Editing a minibinder against a TfoX N-terminal domain protein

The target was a TfoX N-terminal domain-containing protein from Maricaulaceae, possibly a single domain of the full protein. Its site combined strand residues, including R25, R26, M27, M34, M39 and W79, with two loops, one carrying F28 and the other L71 through T77.

Target sequence: MAYDPDLVDRMEAALVALGQRPERRRMFGGIALMIGGNMSFGTSRDELHVRVGPDQYVAALAKPGAREMDLTGRVMTGWVTVDGPSDLDDEALSAWAKMTTDFVTTLPVK

Starting binder: MEKELIKKIIKLIDRYVKNGEDLEKNLEKFRKENNLSKEEFKELVLKAYIEYGRTTDLDEEEFDKLLDAQFPIYKVMEKIDKQ

In silico complex, binder last:
Amino acid sequence: MAYDPDLVDRMEAALVALGQRPERRRMFGGIALMIGGNMSFGTSRDELHVRVGPDQYVAALAKPGAREMDLTGRVMTGWVTVDGPSDLDDEALSAWAKMTTDFVTTLPVK
Amino acid sequence: MEKELIKKIIKLIDRYVKNGEDLEKNLEKFRKENNLSKEEFKELVLKAYIEYGRTTDLDEEEFDKLLDAQFPIYKVMEKIDKQ
């Protein structure tokens, strides 16, 4: 399905600016950026899906534009969805990149 | 017929999530055995993926594996698109 390639470029740049070496991986439903083999954030259609982990989850949900991510109708604790991510300015996108980096870099490298 | 095919794909996803069985290989075999078109296969896999995640009790690690399942599914779709 379609995703915004300019947004993916911005997402990648935000992770690189944080010192990460992300890999792009195509998925059935979109595209994800991997850090050490672990999903960080991804996008499909007009949504951004951000892995923030359990410790940051409540704070992430309180941010403007964030909502619970559901997978298949079930809420995914530790993930948030942001609608209209192409409209995020670079500061807002970088803030999401930092949150997912802070969690994902605590995970074992796959 | 559609319902039966969805149930079979759900079993393949479950074996990947629970047991690490090769989902890419099993889905390729399934598509060929059932003579599914590209569009039929994509639709059935999407329905099975959603139904599995909605109806199956999965712990956090198993949900992570269900997310990972999207990679081998994409690989099968990519191969089909090249045909």

The 83-residue minibinder met this site with its third and fourth helices and the loop between them. Each trial edited the best binder so far, called the working design. All structures and effects described here were computed, not measured.

The first trial, L46I+Q70Y, was predicted to bind more weakly. Binder L46 in helix 3 had rested against target F28, while Q70 in helix 4 had packed on target M27 and F28 and hydrogen-bonded to that loop's backbone. The variant could not be placed reliably, so neither the branched isoleucine nor the bulky tyrosine could be singled out.

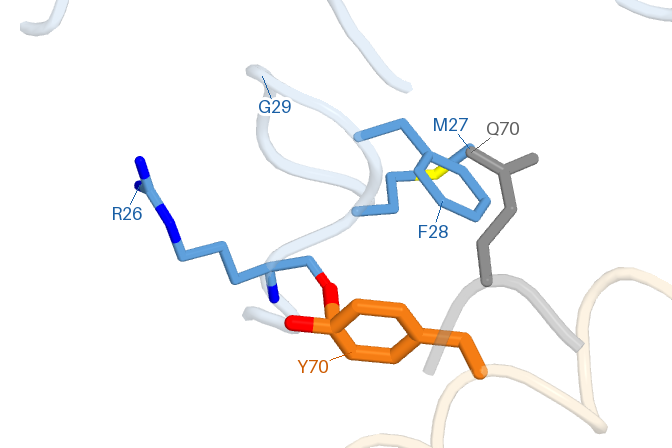
Q70Y near target M27, F28 and G29, with the old side chain gray, the new one orange and target residues blue. In every panel, a dashed line is a polar contact in that particular model; only those that persist from model to model count as bonds in the text.

K42R+F63N was computed to be favorable and became the working design. In helix 3, the arginine packed on target F28, which the lysine had only grazed. In helix 4, the asparagine kept the phenylalanine's contacts with target R74 and M76 and added a hydrogen bond to T72. A small amide plausibly suited this partly polar loop, though either edit could have supplied the gain.

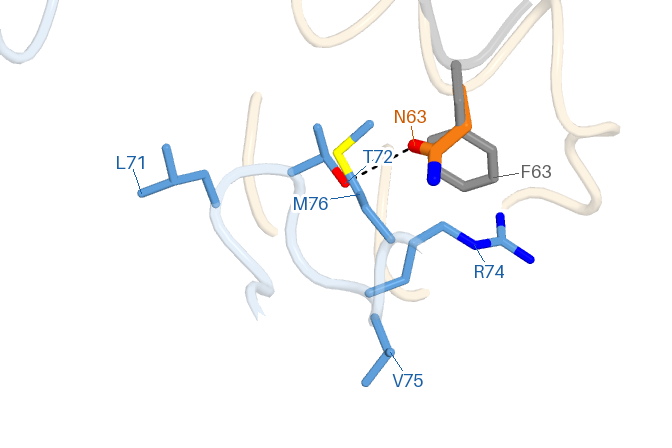
F63N beside target T72, R74 and M76.

F71W was predicted to weaken binding. Binder F71, in helix 4, had nestled among target R25, R26, M27, M34 and M39. No dependable pose emerged with tryptophan, suggesting that this methionine-rich patch had little room for a larger ring.

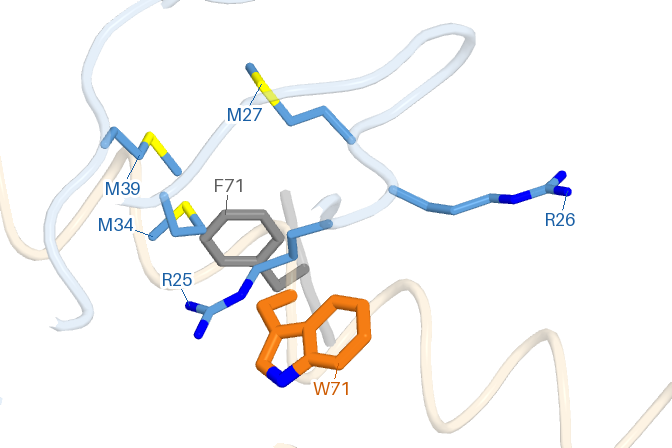
F71W among target R25, R26, M27, M34 and M39.

Next came I50N+L66F, which was computed to be unfavorable. Position 50 in helix 3 shifted its contact from target G73 to T72, and position 66 in helix 4 from T72 to L71. Binder N63 lost its hydrogen bond to T72, so the pair may have disturbed the fit along this loop.

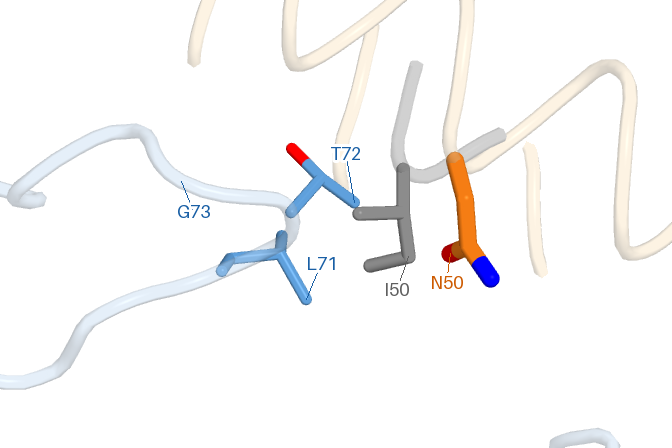
I50N beside target L71, T72 and G73.

With F71L+Y74R, predicted binding was much weaker, and the model settled on no trustworthy pose. Binder Y74, a turn beyond F71, had packed on target R26 and M27 and hydrogen-bonded to R26. The pair removed both rings from the strand surface and introduced a positive charge that target R25 and R26 might repel.

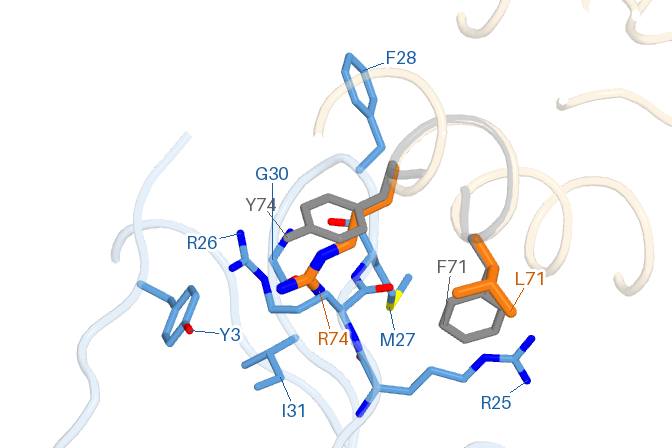
Y74R and F71L laid onto the earlier design's pose, near target R25, R26, M27 and F28.

L58D was predicted to bind more tightly and was carried forward. The leucine, in the binder's connecting loop, had hardly reached target R74. Aspartate formed a salt bridge with it, packed on M76 and T77, and hydrogen-bonded to T77. These polar partners probably explained the gain, even though binder N63 lost its hydrogen bond to target T72.

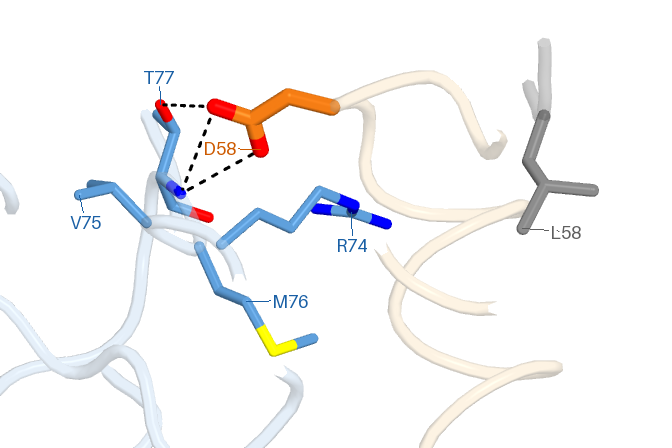
L58D near target R74, M76 and T77, with the old binder laid onto the new pose.

Q70R was computed to be favorable and joined the working design. By this stage the glutamine only packed on target M27 and F28. Arginine kept those contacts, reached target L71 and hydrogen-bonded to the F28 backbone, and the two main chains shared a hydrogen bond as well. Its long stem and hydrogen-donating tip seemed well matched to a spot offering both nonpolar side chains and exposed backbone.

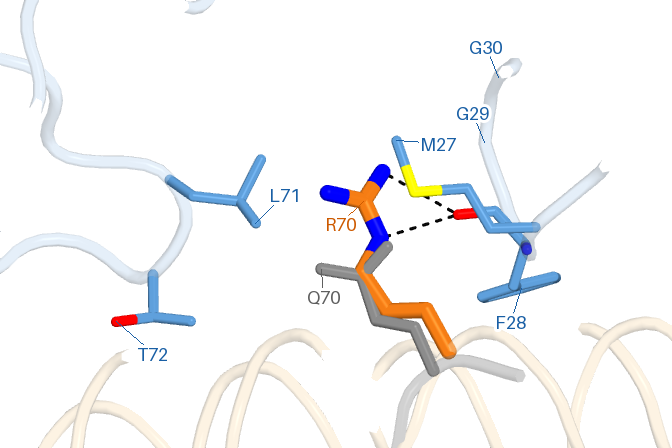
Q70R among target M27, F28 and L71.

R70V+F71L was predicted to bind far more weakly. Valine retained only the packing on target F28, without the backbone hydrogen bonds. Leucine merely brushed target R26 and M27, where phenylalanine had covered the whole patch. Both replacements were probably too small, and a new salt bridge between binder E78 and target R26 did not compensate.

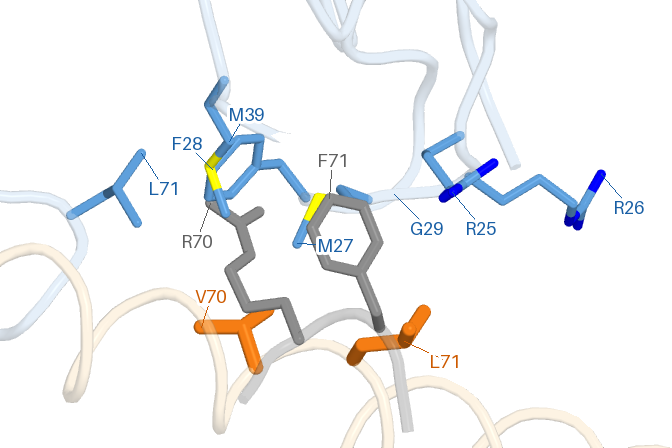
R70V and F71L facing target R26, M27, F28, M39 and L71.

D58L+D68N was predicted to bind more tightly and became the working design. Restoring leucine gave up the aspartate's bonds to target R74 and T77. In helix 4, N68 lost the salt bridge to target K110 and only skimmed M39. The edited residues' own contacts did not explain the gain, but binder N63 recovered its hydrogen bond to target T72, hinting that the binder had settled differently against the loop.

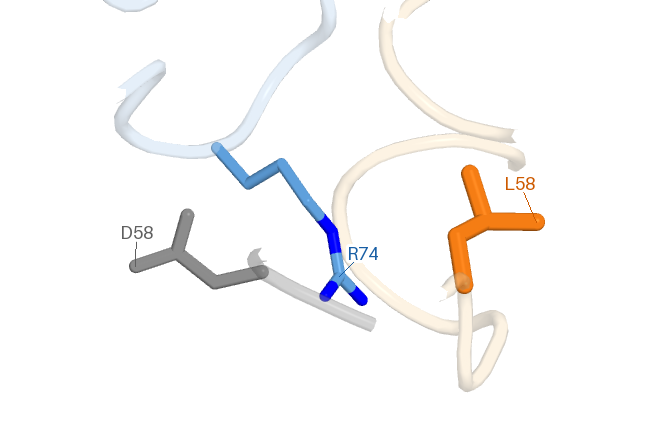
D58L beside target R74, with the old binder laid onto the new pose.

L66R+Y74R was computed to be strongly unfavorable. Binder L66 had packed on target T72, and Y74 on target R26 and M27, but the variant's placement was too uncertain to interpret. Adding two positive charges near a site already bearing several arginines may have been costly.

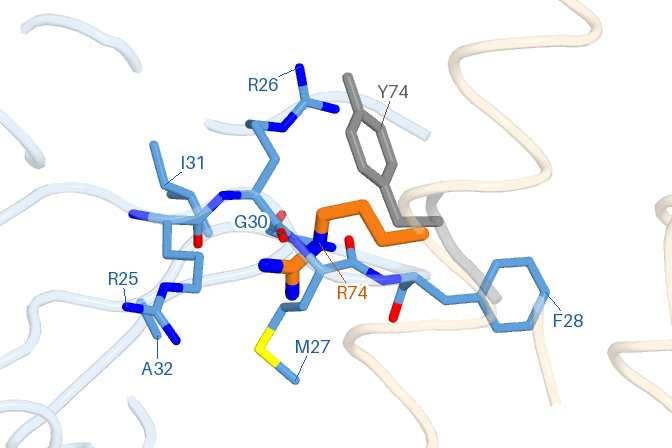
Y74R laid onto the earlier design's pose, near target R25, R26 and M27.

For I50E, the prediction was weaker binding. Isoleucine had lain against target G73, whereas glutamate found no lasting contact. Together with the earlier asparagine variant, this suggested that the position preferred a nonpolar side chain.

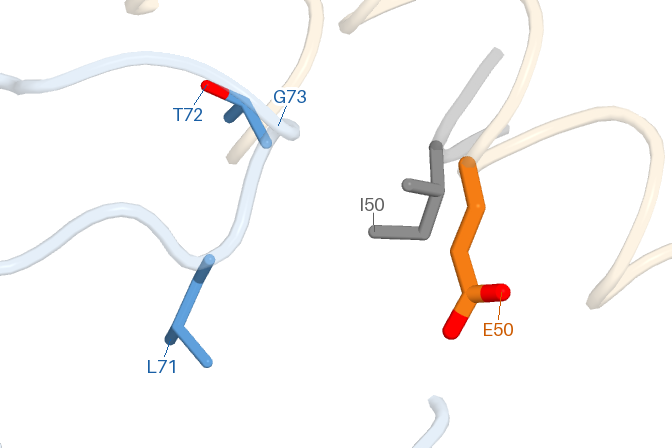
I50E near target L71, T72 and G73.

R54Q+L67K was predicted to bind much more weakly and yielded no reliable pose. Binder R54 in helix 3 had only grazed the target, but L67 in helix 4 had packed against target M39, M69, L71, T72, M76 and W79. Placing a charge in that largely hydrophobic pocket was the likelier cause, although the edits were not separated.

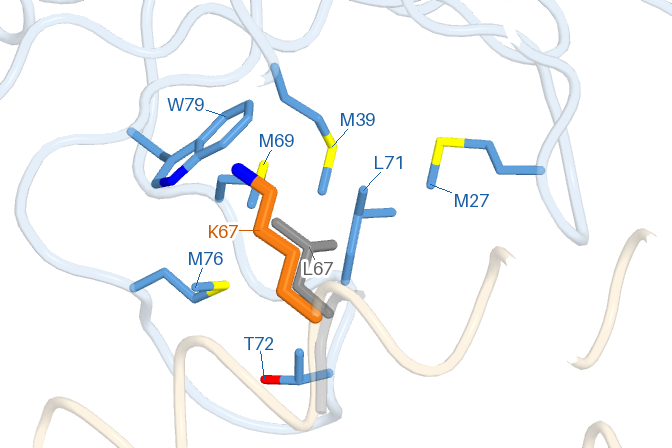
L67K laid onto the earlier design's pose, among target M39, M69, L71, M76 and W79.

L66F, now alone, was computed to be strongly unfavorable. The ring packed on target L71 and R74 in place of T72. As in the earlier trial containing this edit, binder N63 lost its hydrogen bond to T72, and here binder R42 and I50 also lost their contacts with target F28 and G73. The extra bulk apparently disrupted the surrounding fit.

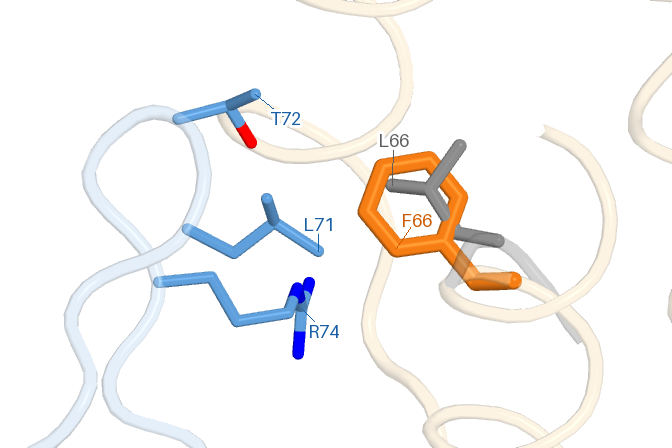
L66F beside target L71, T72 and R74.

With R54N+Y74M, binding was predicted to be far weaker. Position 54 remained at the fringe of the target loop. Methionine kept the tyrosine's contacts with target R26 and M27 and added F28, while binder I50 slipped off target G73. These small changes did not account for so large a drop, though a flexible chain may have been a poor substitute for a flat ring.

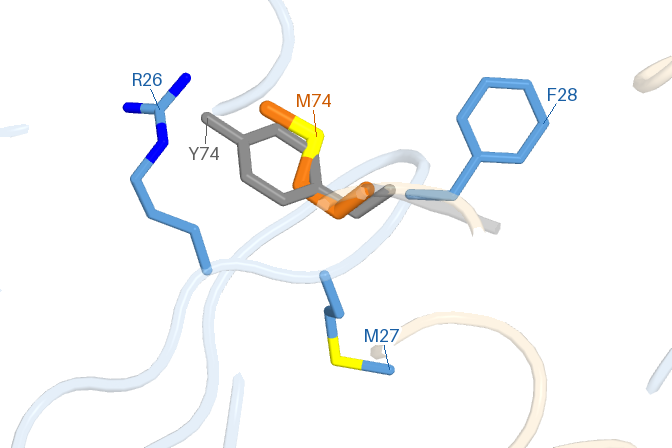
Y74M against target R26, M27 and F28.

D57E+L67I left predicted binding about the same, and the working design was retained. Loop position 57 went from a faint contact with target R74 to no steady one. Isoleucine packed only on target M39 and T72, and binder N63 switched its hydrogen bond from T72 to R74. The pocket seemed to tolerate another aliphatic residue, even with fewer contacts.

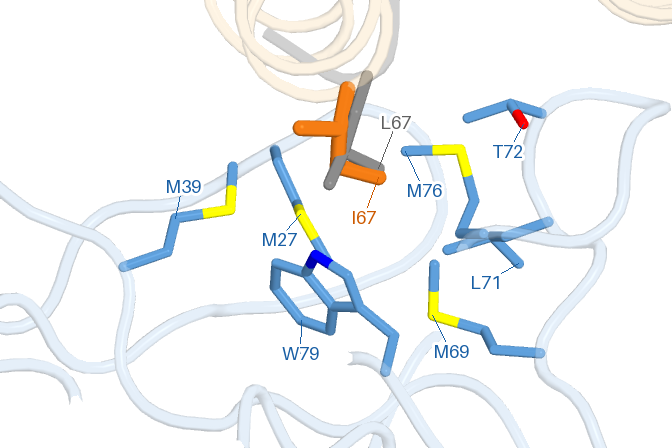
L67I near target M39, L71, T72, M76 and W79.

R54M+R70L was computed to be highly unfavorable, with no convincing placement on the target. Binder R54 had been peripheral, whereas R70 had hydrogen-bonded to the backbone of target F28 and L71. A leucine side chain could not donate such bonds, a plausible cause, though an effect at position 54 remained possible.

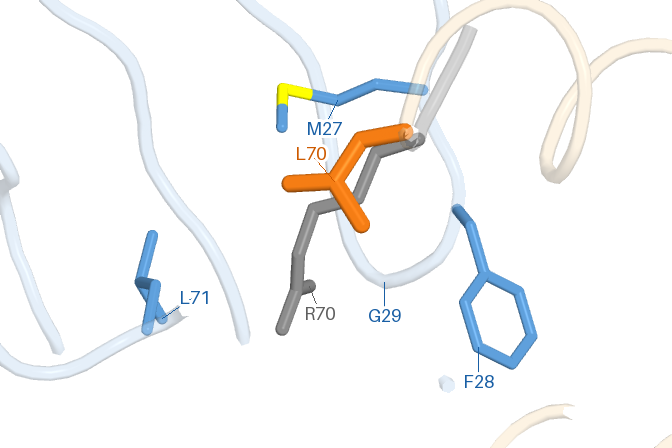
R70L laid onto the earlier design's pose, near target M27, F28 and L71.

N68V+Y74F was predicted to bind more weakly. Valine, like asparagine, scarcely met target M39, and phenylalanine packed on target R26 and M27 as tyrosine had. Binder L67 lost its contact with target T72. The missing hydroxyl or valine's poorer fit to a helix might have mattered, but the contacts gave no clear answer.

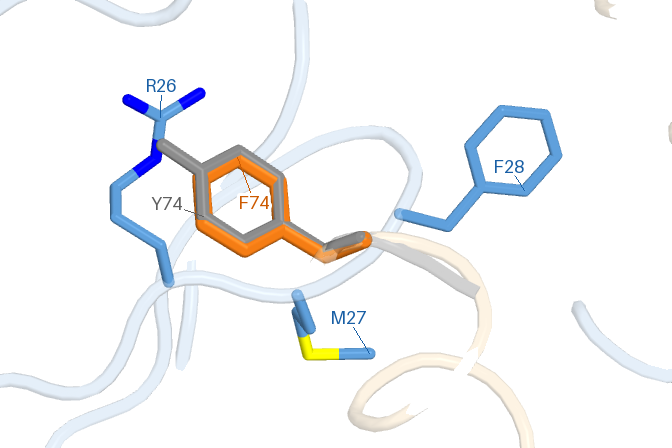
Y74F against target R26, M27 and F28.

The best design overall was the one produced by D58L+D68N. It differed from the start by K42R+F63N+D68N+Q70R, had a confidently modelled interface, and was predicted to bind far more tightly.

Final binder: MEKELIKKIIKLIDRYVKNGEDLEKNLEKFRKENNLSKEEFRELVLKAYIEYGRTTDLDEEENDKLLNARFPIYKVMEKIDKQ

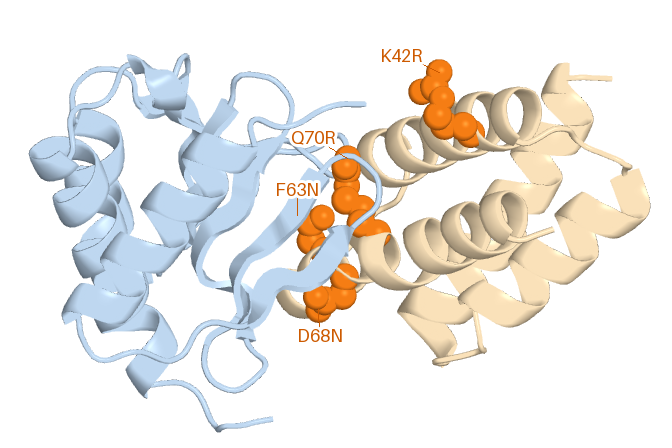
The final complex, with the target pale blue, the binder pale orange and side chains that differ from the start as orange spheres.

The predictions favored an interface carried by the binder's fourth helix. They called for phenylalanine at 71 on the target's methionine-rich strands, an aliphatic residue at 67 in the pocket by target M76 and W79, and arginine at 70 to span target F28 and L71 and bond to their backbone. Leucine at 66 and isoleucine at 50 suited the loop around target T72. Tyrosine at 74, arginine at 42 and asparagines at 63 and 68 were also favored, though only on evidence from paired edits. Aspartate at 58 helped once but proved dispensable.

The changes to avoid, by these predictions, were larger rings at 66 or 71 and an acid at 50. Less certainly, they included a smaller residue at 71, a nonpolar one at 70, and positive charge at 66, 67 or 74. Additional contacts or salt bridges were no guarantee of tighter predicted binding when the surrounding fit suffered.